# Editing a minibinder against a DUF6966 domain

The target is a DUF6966 domain-containing protein from the Terrabacteria group.

Target sequence: MDYYLQALQTMHYILNSQNDPNAWFENWVKWISKDITDWEFRQNTDHHIRAYGGMGSFNDLPQIRGGNGNYSIIFDLLRSFCYRFAHLYGKVNKPLDELEEEILHDICNADYQPYKVVNEQVTDYLRAGTLLKNIDVIR

Starting binder sequence: DLERAYQLAMEPAAEYKEYYKANNGKPMTDEQLLALVKKVYREEGLSDEEAKEGLKLFRSMYSGID

Here is the predicted structure of the unmutated complex.
């Protein structure tokens, strides 16, 4: 199953769900929608890579809320996955599914795992292709 | 609910992608895309008005196809 597409779609959902009176998330919702299109229609990651440059980048978002506190944890994992996938896609001689699984494995097996239970559920739903469908049952 | 709306609004993407490939990267017209979204929504027992809202959500998720 396509982990990168699921991650982008789920990040789009989480960002679009935020109470956003100052329109801080709105521009990133639009940014991610182009990333989804670029990937699904063109298999291109260049636009997503450009999200990670300097101060005020995709790494400098306001606090993400919701999902009983789990949306921020889920979003952080998905963003880390997308960052690494976008930078490696087309640069390594490896089947797509192997690349995605290695990245997911490396992120989820880092030495410090304060959110192991949430991360395991995200991983399971990514592998099943049902992450967005199950976003609100993750505990 | 927003999560279900997302799931349903994403369903047209597969058929749109096949059209896009078959037509050398030309997008569907607005009329063609609305007809596709209406078909998907009718299969789920939903109205044409709900399909119009679904189209708005689809376009918010899939920008820059052209």
């Amino acid at each position: 199953m396509d982990y990168y597409l699921q991650a982008l779609q789920t990040m789009h959902y989480i960002l679009n769900s935020q109470n956003d009176p100052n329109a801080w998330f709105e521009n990133w919702v639009k940014w991610i929608s182009k990333d989804i299109t670029d990937w699904e229609f063109r298999q291109n990651t260049d636009h997503h890579i450009r999200a990670y440059g300097g101060m005020g980048s995709f790494n400098d978002l306001p606090q993400i809320r919701g999902g009983n506190g789990n949306y921020s944890i889920i979003f952080d994992l998905l963003r880390s996955f997308c960052y690494r996938f976008a930078h490696l896609y087309g640069k390594v001689n490896k089947p797509l599914d192997e690349l995605e699984e290695e990245i997911l494995h490396d992120i989820c097996n880092a030495d410090y795992q304060p959110y192991k239970v949430v991360n395991e559920q995200v991983t399971d739903y990514l592998r099943a292709g049902t992450l967005l469908k199950n976003i609100d049952v993750i505990r | 609910d927003l999560e279900r709306a997302y799931q349903l609004a994403m369903e047209p993407a597969a058929e749109y992608k096949e059209y896009y490939k078959a037509n050398n990267g030309k997008p569907m017209t607005d009329e063609q895309l609305l007809a596709l979204v209406k078909k998907v929504y009718r299969e789920e027992g939903l109205s044409d008005e709900e399909a119009k809202e679904g189209l708005k959500l689809f376009r918010s998720m899939y920008s820059g196809i052209d």

All structures and binding outcomes here are computed, not measured.

## Helix 1 and the C-terminal tail

Design 1 edits the starting binder, our initial reference, with isoleucine in place of Leu2 and proline in place of Glu3. Both original residues touch the target's Tyr13, and Glu3 also reaches its Lys133. Is predicted binding weaker or stronger?

Result: Probably neither, so the reference stays. Both replacements meet Tyr13, and Pro3 trades Lys133 for the target's Ile135. Helices often tolerate proline in their first turn.

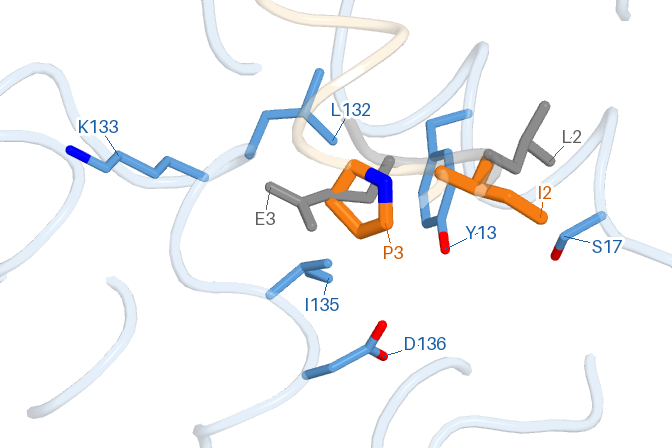
Isoleucine and proline at binder positions 2 and 3 near the target's Tyr13 and Ile135, with old side chains gray, new ones orange and target residues blue. Here and below, any dashes link polar atoms that lie close in one sampled model; only those that persist from model to model count as bonds in the text.

Design 2 has methionine in place of Tyr16, which rests on the target's Phe41, and glutamine in place of Ser63, which hydrogen-bonds with the target's Ser33, Lys34 and Thr37. Does the modelled association become less stable?

Result: Yes, much less, with no reliable binding arrangement. Losing an aromatic contact or disturbing the tail's hydrogen bonds could be responsible.

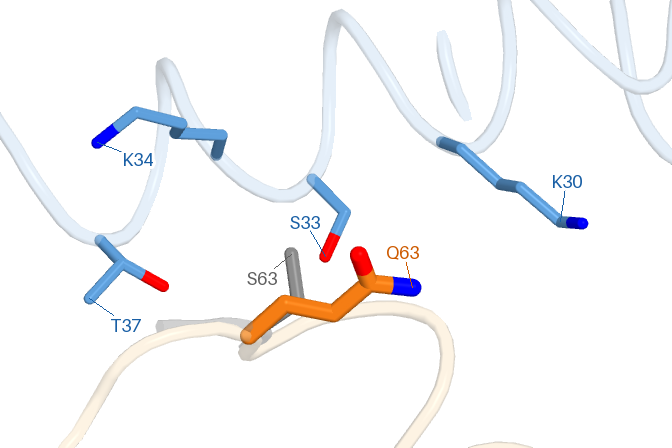
Glutamine in place of Ser63, near the target's Ser33, Lys34 and Thr37.

Design 3 puts methionine in place of Glu3, arginine in place of Met10 and serine in place of Ala13. Glu3 meets the target's Tyr13 and Lys133, Met10 its Gln9, and Ala13 grazes its Glu40. Would you expect a stronger or weaker binder?

Result: Far weaker, by prediction, and its placement is uncertain. Arginine's charge may suit position 10 poorly, but no edit is tested alone.

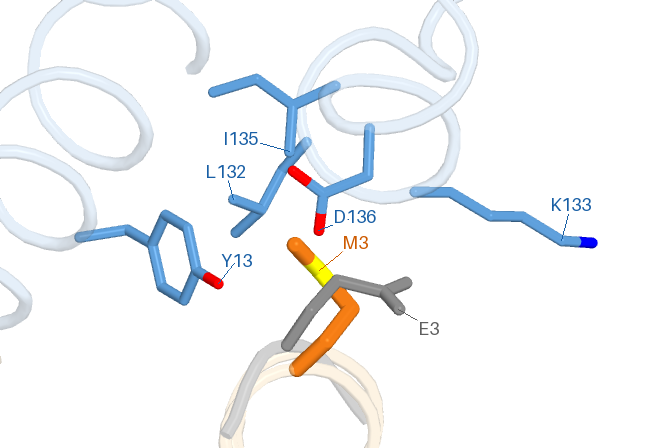
Methionine in place of Glu3, near the target's Tyr13 and Lys133.

Design 4 has phenylalanine in place of Tyr16, glutamine in place of Lys17 and glutamate in place of Gly64. The originals contact the target's Phe41, Glu40 and Arg42, respectively. Is predicted binding weaker or stronger?

Result: Much weaker, most likely, with no dependable complex. Removing a positive charge near Glu40 while adding a negative one to the tail may contribute.

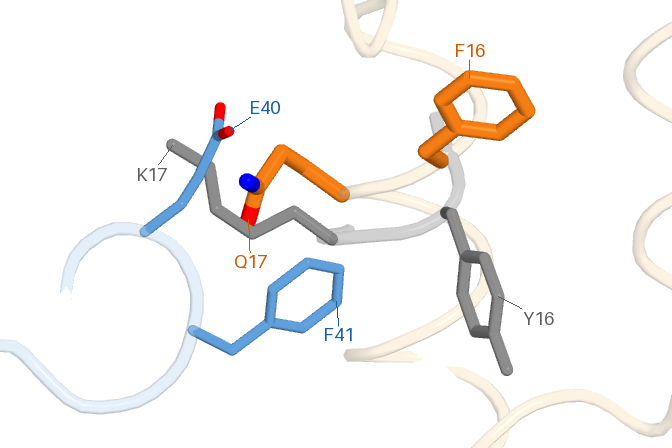
Phenylalanine and glutamine at binder positions 16 and 17, laid onto the earlier pose near the target's Glu40 and Phe41.

Design 5 puts arginine in place of Ala13, phenylalanine in place of Leu46 and proline in place of Ser63. Ala13 brushes the target's Glu40, Leu46 has no lasting target contact, and Ser63 bonds to the target's Ser33, Lys34 and Thr37. Is the computed complex less stable?

Result: Yes, far less, and its geometry is unresolved. Proline lacks both serine's hydroxyl and a backbone NH, a plausible cost here.

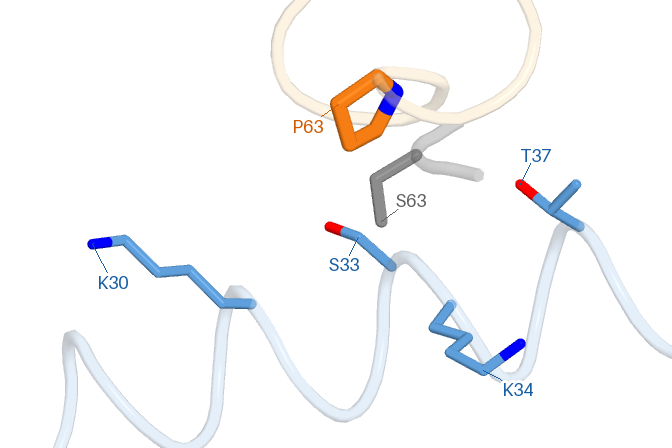
Proline in place of Ser63, near the target's Ser33, Lys34 and Thr37.

## Helix 3 and the neighbouring contacts

Design 6 has isoleucine in place of Met10, which touches the target's Gln9, and phenylalanine in place of Ser60, whose backbone hydrogen-bonds to the target's His12. Would you call the modelled binder stronger or weaker?

Result: Stronger, and it becomes the reference. Ile10 keeps Gln9. Phe60 lies against the target's His12, Asn16 and Val29, with a backbone bond to its Ser33, while the binder's Ser63 loses its bond to that serine. The ring probably covers surface that serine cannot, though Ile10 may share the credit.

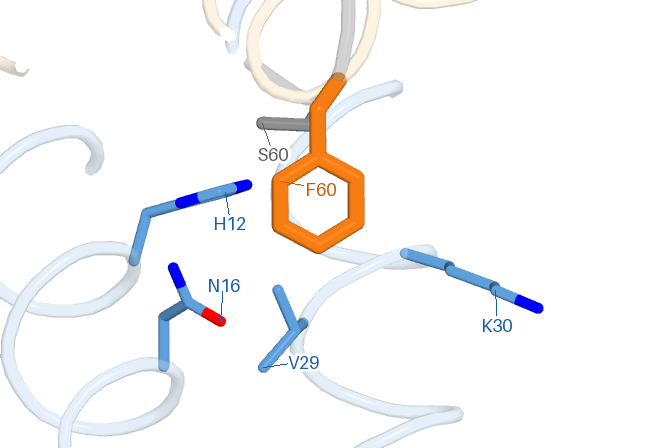
Phenylalanine in place of Ser60, near the target's His12, Asn16 and Val29.

Design 7 puts phenylalanine in place of Glu3, beside the target's Tyr13, and isoleucine in place of Tyr62. That tyrosine hydrogen-bonds to the target's Gln9 and Glu40 and nestles against its Ile36 and Phe41. Is predicted binding weaker or stronger?

Result: Much weaker, without a trustworthy placement. Isoleucine offers neither tyrosine's ring nor its hydroxyl, making position 62 the likelier cause.

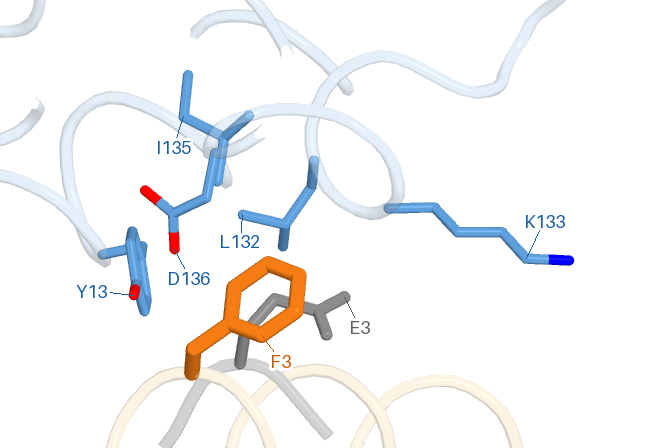
Phenylalanine in place of Glu3, near the target's Tyr13 and Lys133.

Design 8 has methionine in place of Gln7, serine in place of Glu11 and glutamine in place of Gly64. Gln7 touches the target's Lys133, Glu11 makes no steady contact, and Gly64's backbone bonds to the target's Arg42. Does the modelled association become less stable?

Result: No, stability is about the same, and the reference stays. Met7 adds the target's Leu132, while Ile10 loses the target's Gln9, perhaps offsetting it. Gln64 keeps the backbone bond, so glycine is not required.

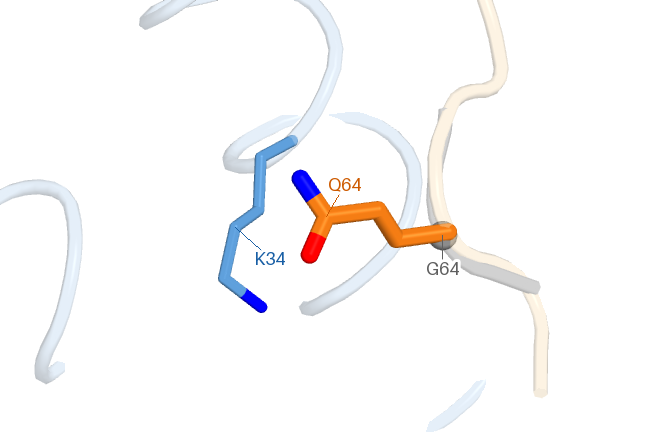
Glutamine in place of Gly64, near the target's Lys34.

Design 9 puts glutamate in place of Tyr20, which leans on the target's Phe41, and tyrosine in place of Gly64, the backbone partner of the target's Arg42. Would you expect a stronger or weaker binder?

Result: Far weaker, in prediction, with no settled arrangement. A carboxylate is probably a poor substitute for a ring beside Phe41, and Tyr64 adds considerable bulk.

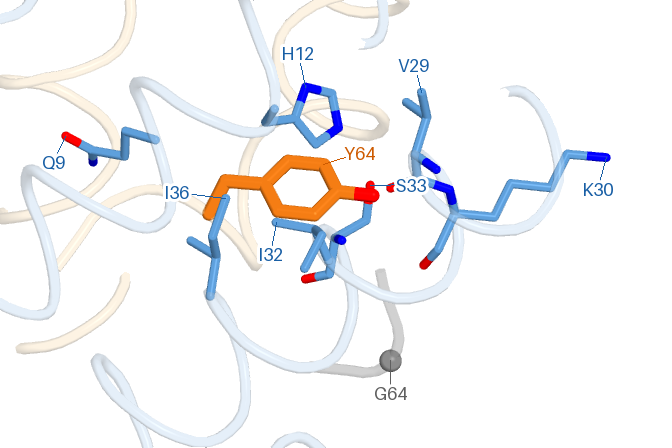
Tyrosine in place of Gly64, laid onto the earlier pose, with the target's Val29, Lys30 and Ser33 among the residues drawn.

Design 10 has phenylalanine in place of Ala13, isoleucine in place of Phe60 and valine in place of Ile65. Ala13 skims the target's Glu40 and Phe41, Phe60 covers its His12, Asn16 and Val29, and Ile65 meets its Thr37, Phe41 and Arg42. Is predicted binding weaker or stronger?

Result: Much weaker, and the binder cannot be placed reliably. Two contacting side chains shrink while position 13 may become crowded.

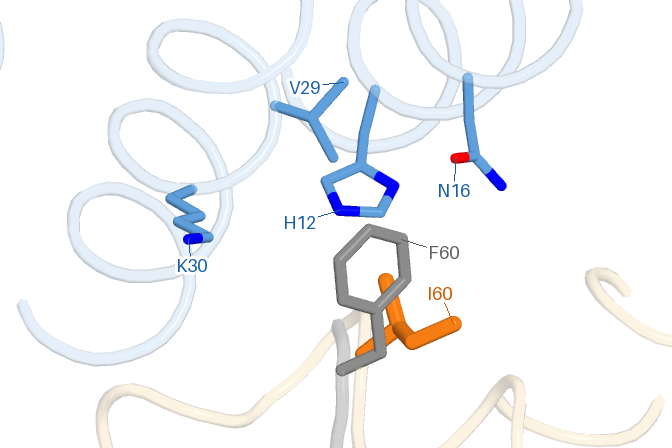
Isoleucine in place of Phe60, near the target's His12, Asn16 and Val29.

## The tail and the face of helix 1

Design 11 puts aspartate in place of Glu3, beside the target's Tyr13, and arginine in place of Ser63, which bonds to the target's Thr37 and Lys34 backbone. Is the computed complex less stable?

Result: Yes, far less. Asp3 keeps Tyr13 but sits near the target's Asp136. Arg63 keeps the Thr37 bond, loses the Lys34 bond and lies against the target's Lys30 and Ser33. Like charges may repel at both sites.

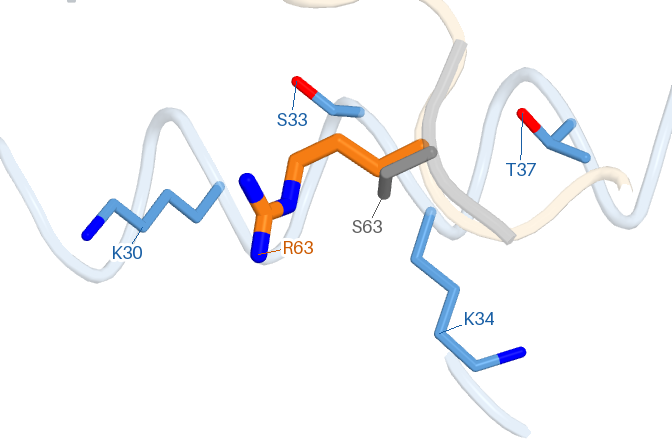
Arginine in place of Ser63, near the target's Lys30, Ser33 and Lys34.

Design 12 has arginine in place of Ala13 and asparagine in place of Lys17. Both originals only graze the target's Glu40 and Phe41. Would you call the modelled binder stronger or weaker?

Result: Far weaker, and it docks differently. Both new residues hydrogen-bond to the target's Asn16, and Asn17 also touches its Tyr13. Arginine may not fit the original arrangement, and new bonds evidently need not mean a better interface.

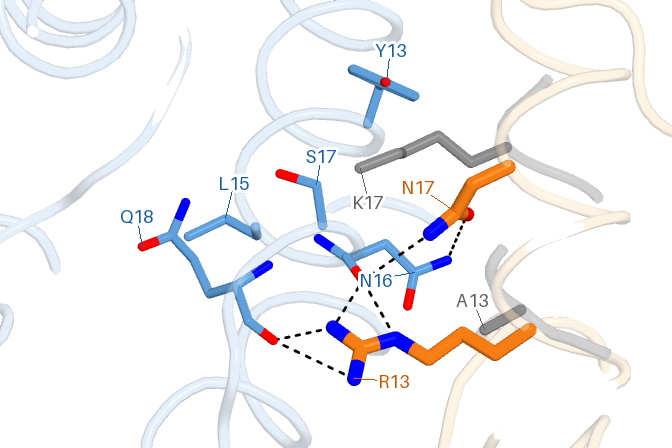
Arginine and asparagine at binder positions 13 and 17 near the target's Tyr13 and Asn16, with the old binder laid onto the new pose.

Design 13 puts methionine in place of Gln7, beside the target's Lys133, and leucine in place of Ile65, which touches the target's Thr37 and Phe41 and bonds through its backbone to Arg42. Is predicted binding weaker or stronger?

Result: Stronger, most likely, and this is the new reference. Met7 adds the target's Leu132. Leu65 keeps Thr37 and Phe41 but loses the Arg42 bond, while the binder's Tyr20 gains one. Improved nonpolar fit may outweigh the binder's Glu3 approaching the target's Asp136. Met7 brought no net gain in design 8, which hints at Leu65 without isolating it.

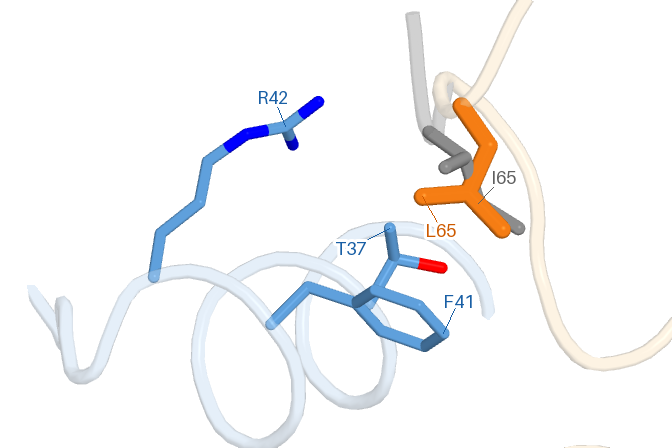
Leucine in place of Ile65, near the target's Thr37, Phe41 and Arg42.

Design 14 has asparagine in place of Leu2, leucine in place of Met7 and asparagine in place of Ser63. Leu2 touches the target's Tyr13 and Ser17, Met7 its Leu132 and Lys133, and Ser63 bonds to its Lys34 and Thr37. Does the modelled association become less stable?

Result: No, it is about the same, and the reference stays. Asn2 keeps Tyr13, Leu7 keeps both partners, and compact Asn63 retains the Thr37 bond while touching the target's Ser33 and Lys34. The binder's Ile10 and Tyr62 lose their links to the target's Gln9, perhaps balanced by gains such as a hydrogen bond from Glu3 to the target's Tyr13.

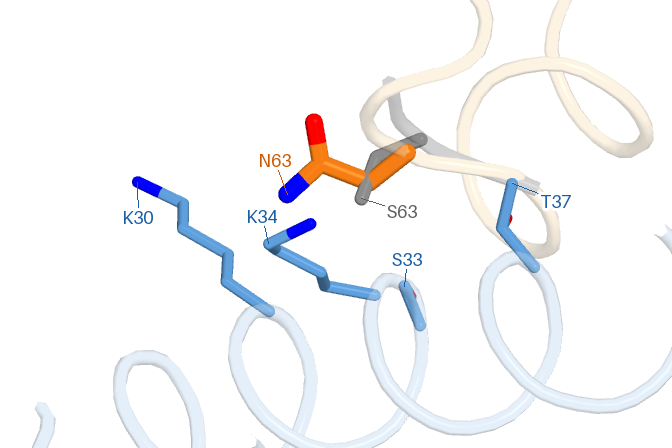
Asparagine in place of Ser63, near the target's Ser33, Lys34 and Thr37.

## Helices 1 and 3, at and around the interface

Design 15 puts serine in place of Glu11, isoleucine in place of Pro12 and glutamate in place of Lys52. None of the originals steadily contacts the target. Would you expect a stronger or weaker binder?

Result: Stronger, by prediction, and it becomes the reference. The replacements make no steady contact either. The binder's Met61 gains the target's His12, while Phe60 loses the target's Asn16 and Tyr62 rests less on its Glu40. These contacts do not explain the gain, though removing a mid-helix proline may steady helix 1.

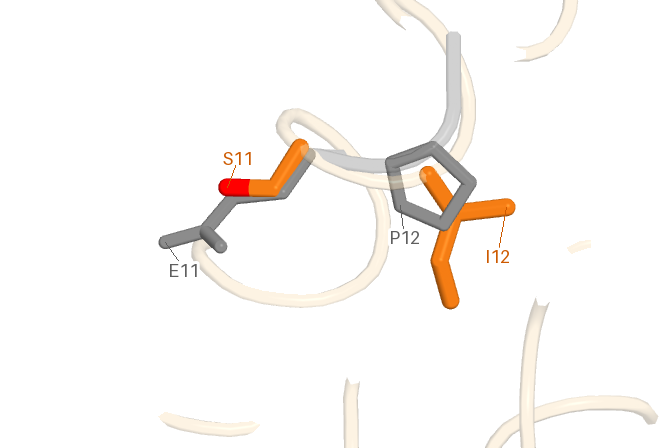
Serine and isoleucine at binder positions 11 and 12, with no target residue close enough to draw.

Design 16 has serine in place of Phe60 and glutamine in place of Met61. Phe60 contacts the target's His12, Val29 and Ser33, and Met61 its Gln9 and His12. Is predicted binding weaker or stronger?

Result: Much weaker. Ser60 bonds to His12 through its backbone, Gln61 touches only His12, and the binder's Ser63 gains bonds to Ser33. These apparently cannot replace the lost nonpolar contact.

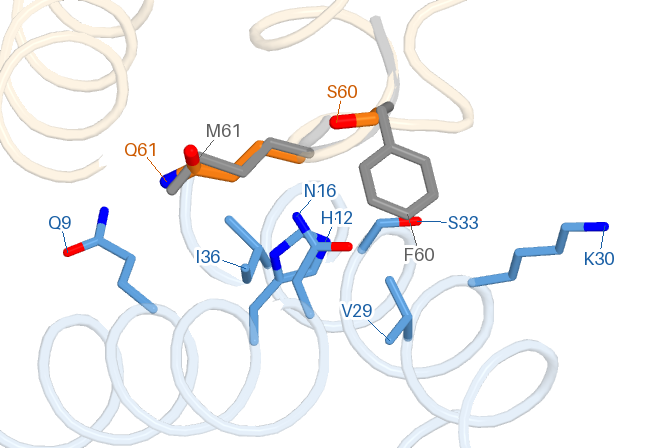
Serine and glutamine at binder positions 60 and 61, near the target's Gln9, His12 and Val29.

Design 17 instead puts threonine in place of Phe60 and glutamate in place of Met61, the same pair covering the target's Gln9, His12 and Val29. Is the computed complex less stable?

Result: Yes, far less. Thr60's backbone bonds to the target's His12 and Ser33, and Glu61 touches His12, but neither reaches Val29 or Gln9. Again, this patch seems to prefer large nonpolar side chains.

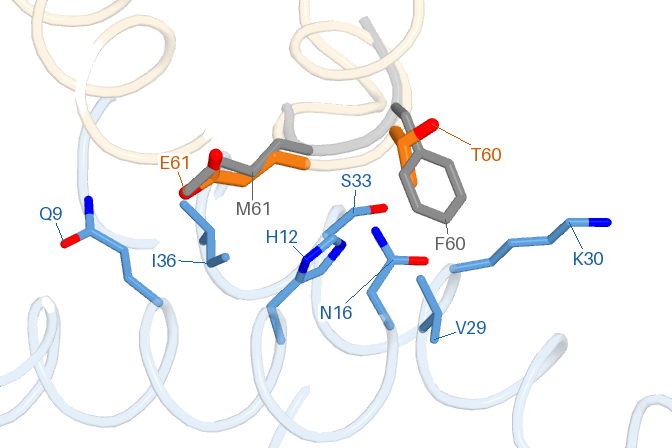
Threonine and glutamate at binder positions 60 and 61, near the target's Gln9, His12 and Val29.

Design 18 has histidine in place of both Ile10 and Met61, and asparagine in place of Tyr62. All three originals contact the target's Gln9. Met61 also meets its His12, and Tyr62 its Ile36, Glu40 and Phe41. Would you call the modelled binder stronger or weaker?

Result: Far weaker, with no credible docking. The cluster becomes more polar, and asparagine is probably too short to bridge Gln9 and Glu40.

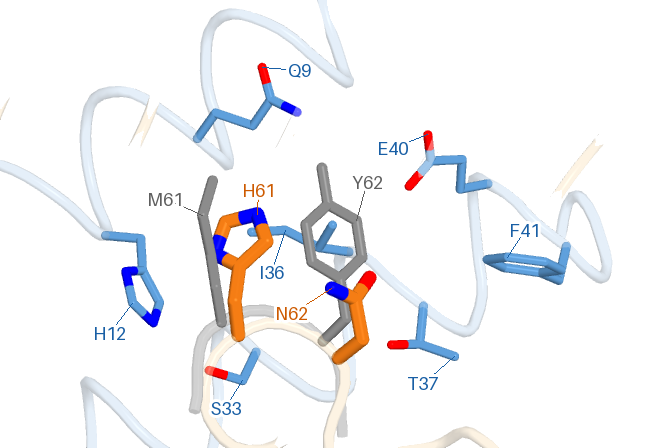
Histidine and asparagine at binder positions 61 and 62, near the target's Gln9, His12, Glu40 and Phe41.

Design 19 puts histidine in place of Tyr6, tryptophan in place of Ala13 and isoleucine in place of Tyr20. Tyr6 hydrogen-bonds to the target's His12 and Asn16 and touches its Tyr13 and Leu132. Ala13 brushes the target's Glu40 and Phe41, while Tyr20 rests on Phe41 and bonds to its Arg42. Is predicted binding weaker or stronger?

Result: Much weaker, with the arrangement left uncertain. Losing either tyrosine or crowding position 13 could explain it.

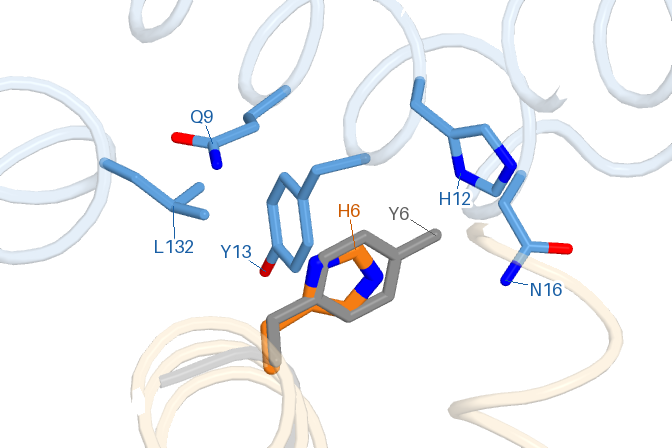
Histidine in place of Tyr6, laid onto the earlier pose near the target's His12, Tyr13 and Asn16.

## The interface as a whole

Design 15 is the best overall, with a confidently modelled interface and far stronger predicted binding than the start. It carries Met7, Ile10, Ser11, Ile12, Glu52, Phe60 and Leu65.

Final binder sequence: DLERAYMLAISIAAEYKEYYKANNGKPMTDEQLLALVKKVYREEGLSDEEAEEGLKLFRFMYSGLD

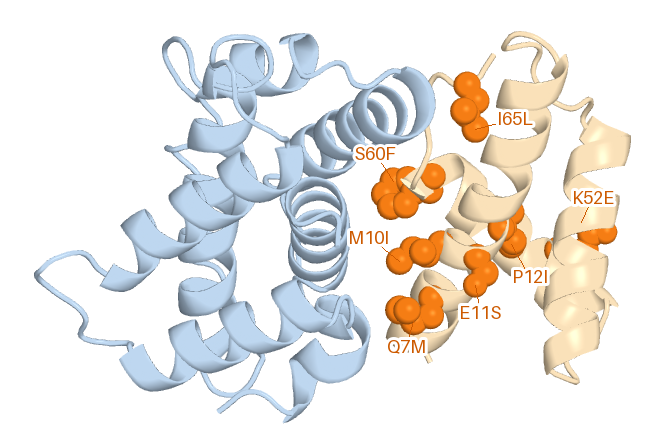
The final complex, with the target pale blue, the binder pale orange and side chains that differ from the start as orange spheres.

What does this target want? Edits came in groups, so single-position preferences remain inferences. The predictions favor large nonpolar residues at the end of the binder's helix 3: Phe60 against the target's His12 and Val29, and Met61 against its Gln9 and His12. In the tail, they favor Tyr62 bridging the target's Gln9 and Glu40, a compact polar residue at 63, and Leu65 against the target's Thr37 and Phe41.

Along helix 1, they favor Tyr6 by the target's His12 and Asn16, methionine or leucine at 7 by its Leu132, a nonpolar residue at 10, and Tyr16 and Tyr20 against its Phe41. Position 13 appears best left as alanine, and position 12 may be better without proline.

The predictions argue against polar pairs at 60 and 61, long side chains or proline at 63, and giving up the interface tyrosines, whose rings and hydroxyls suit this partly polar, partly nonpolar surface.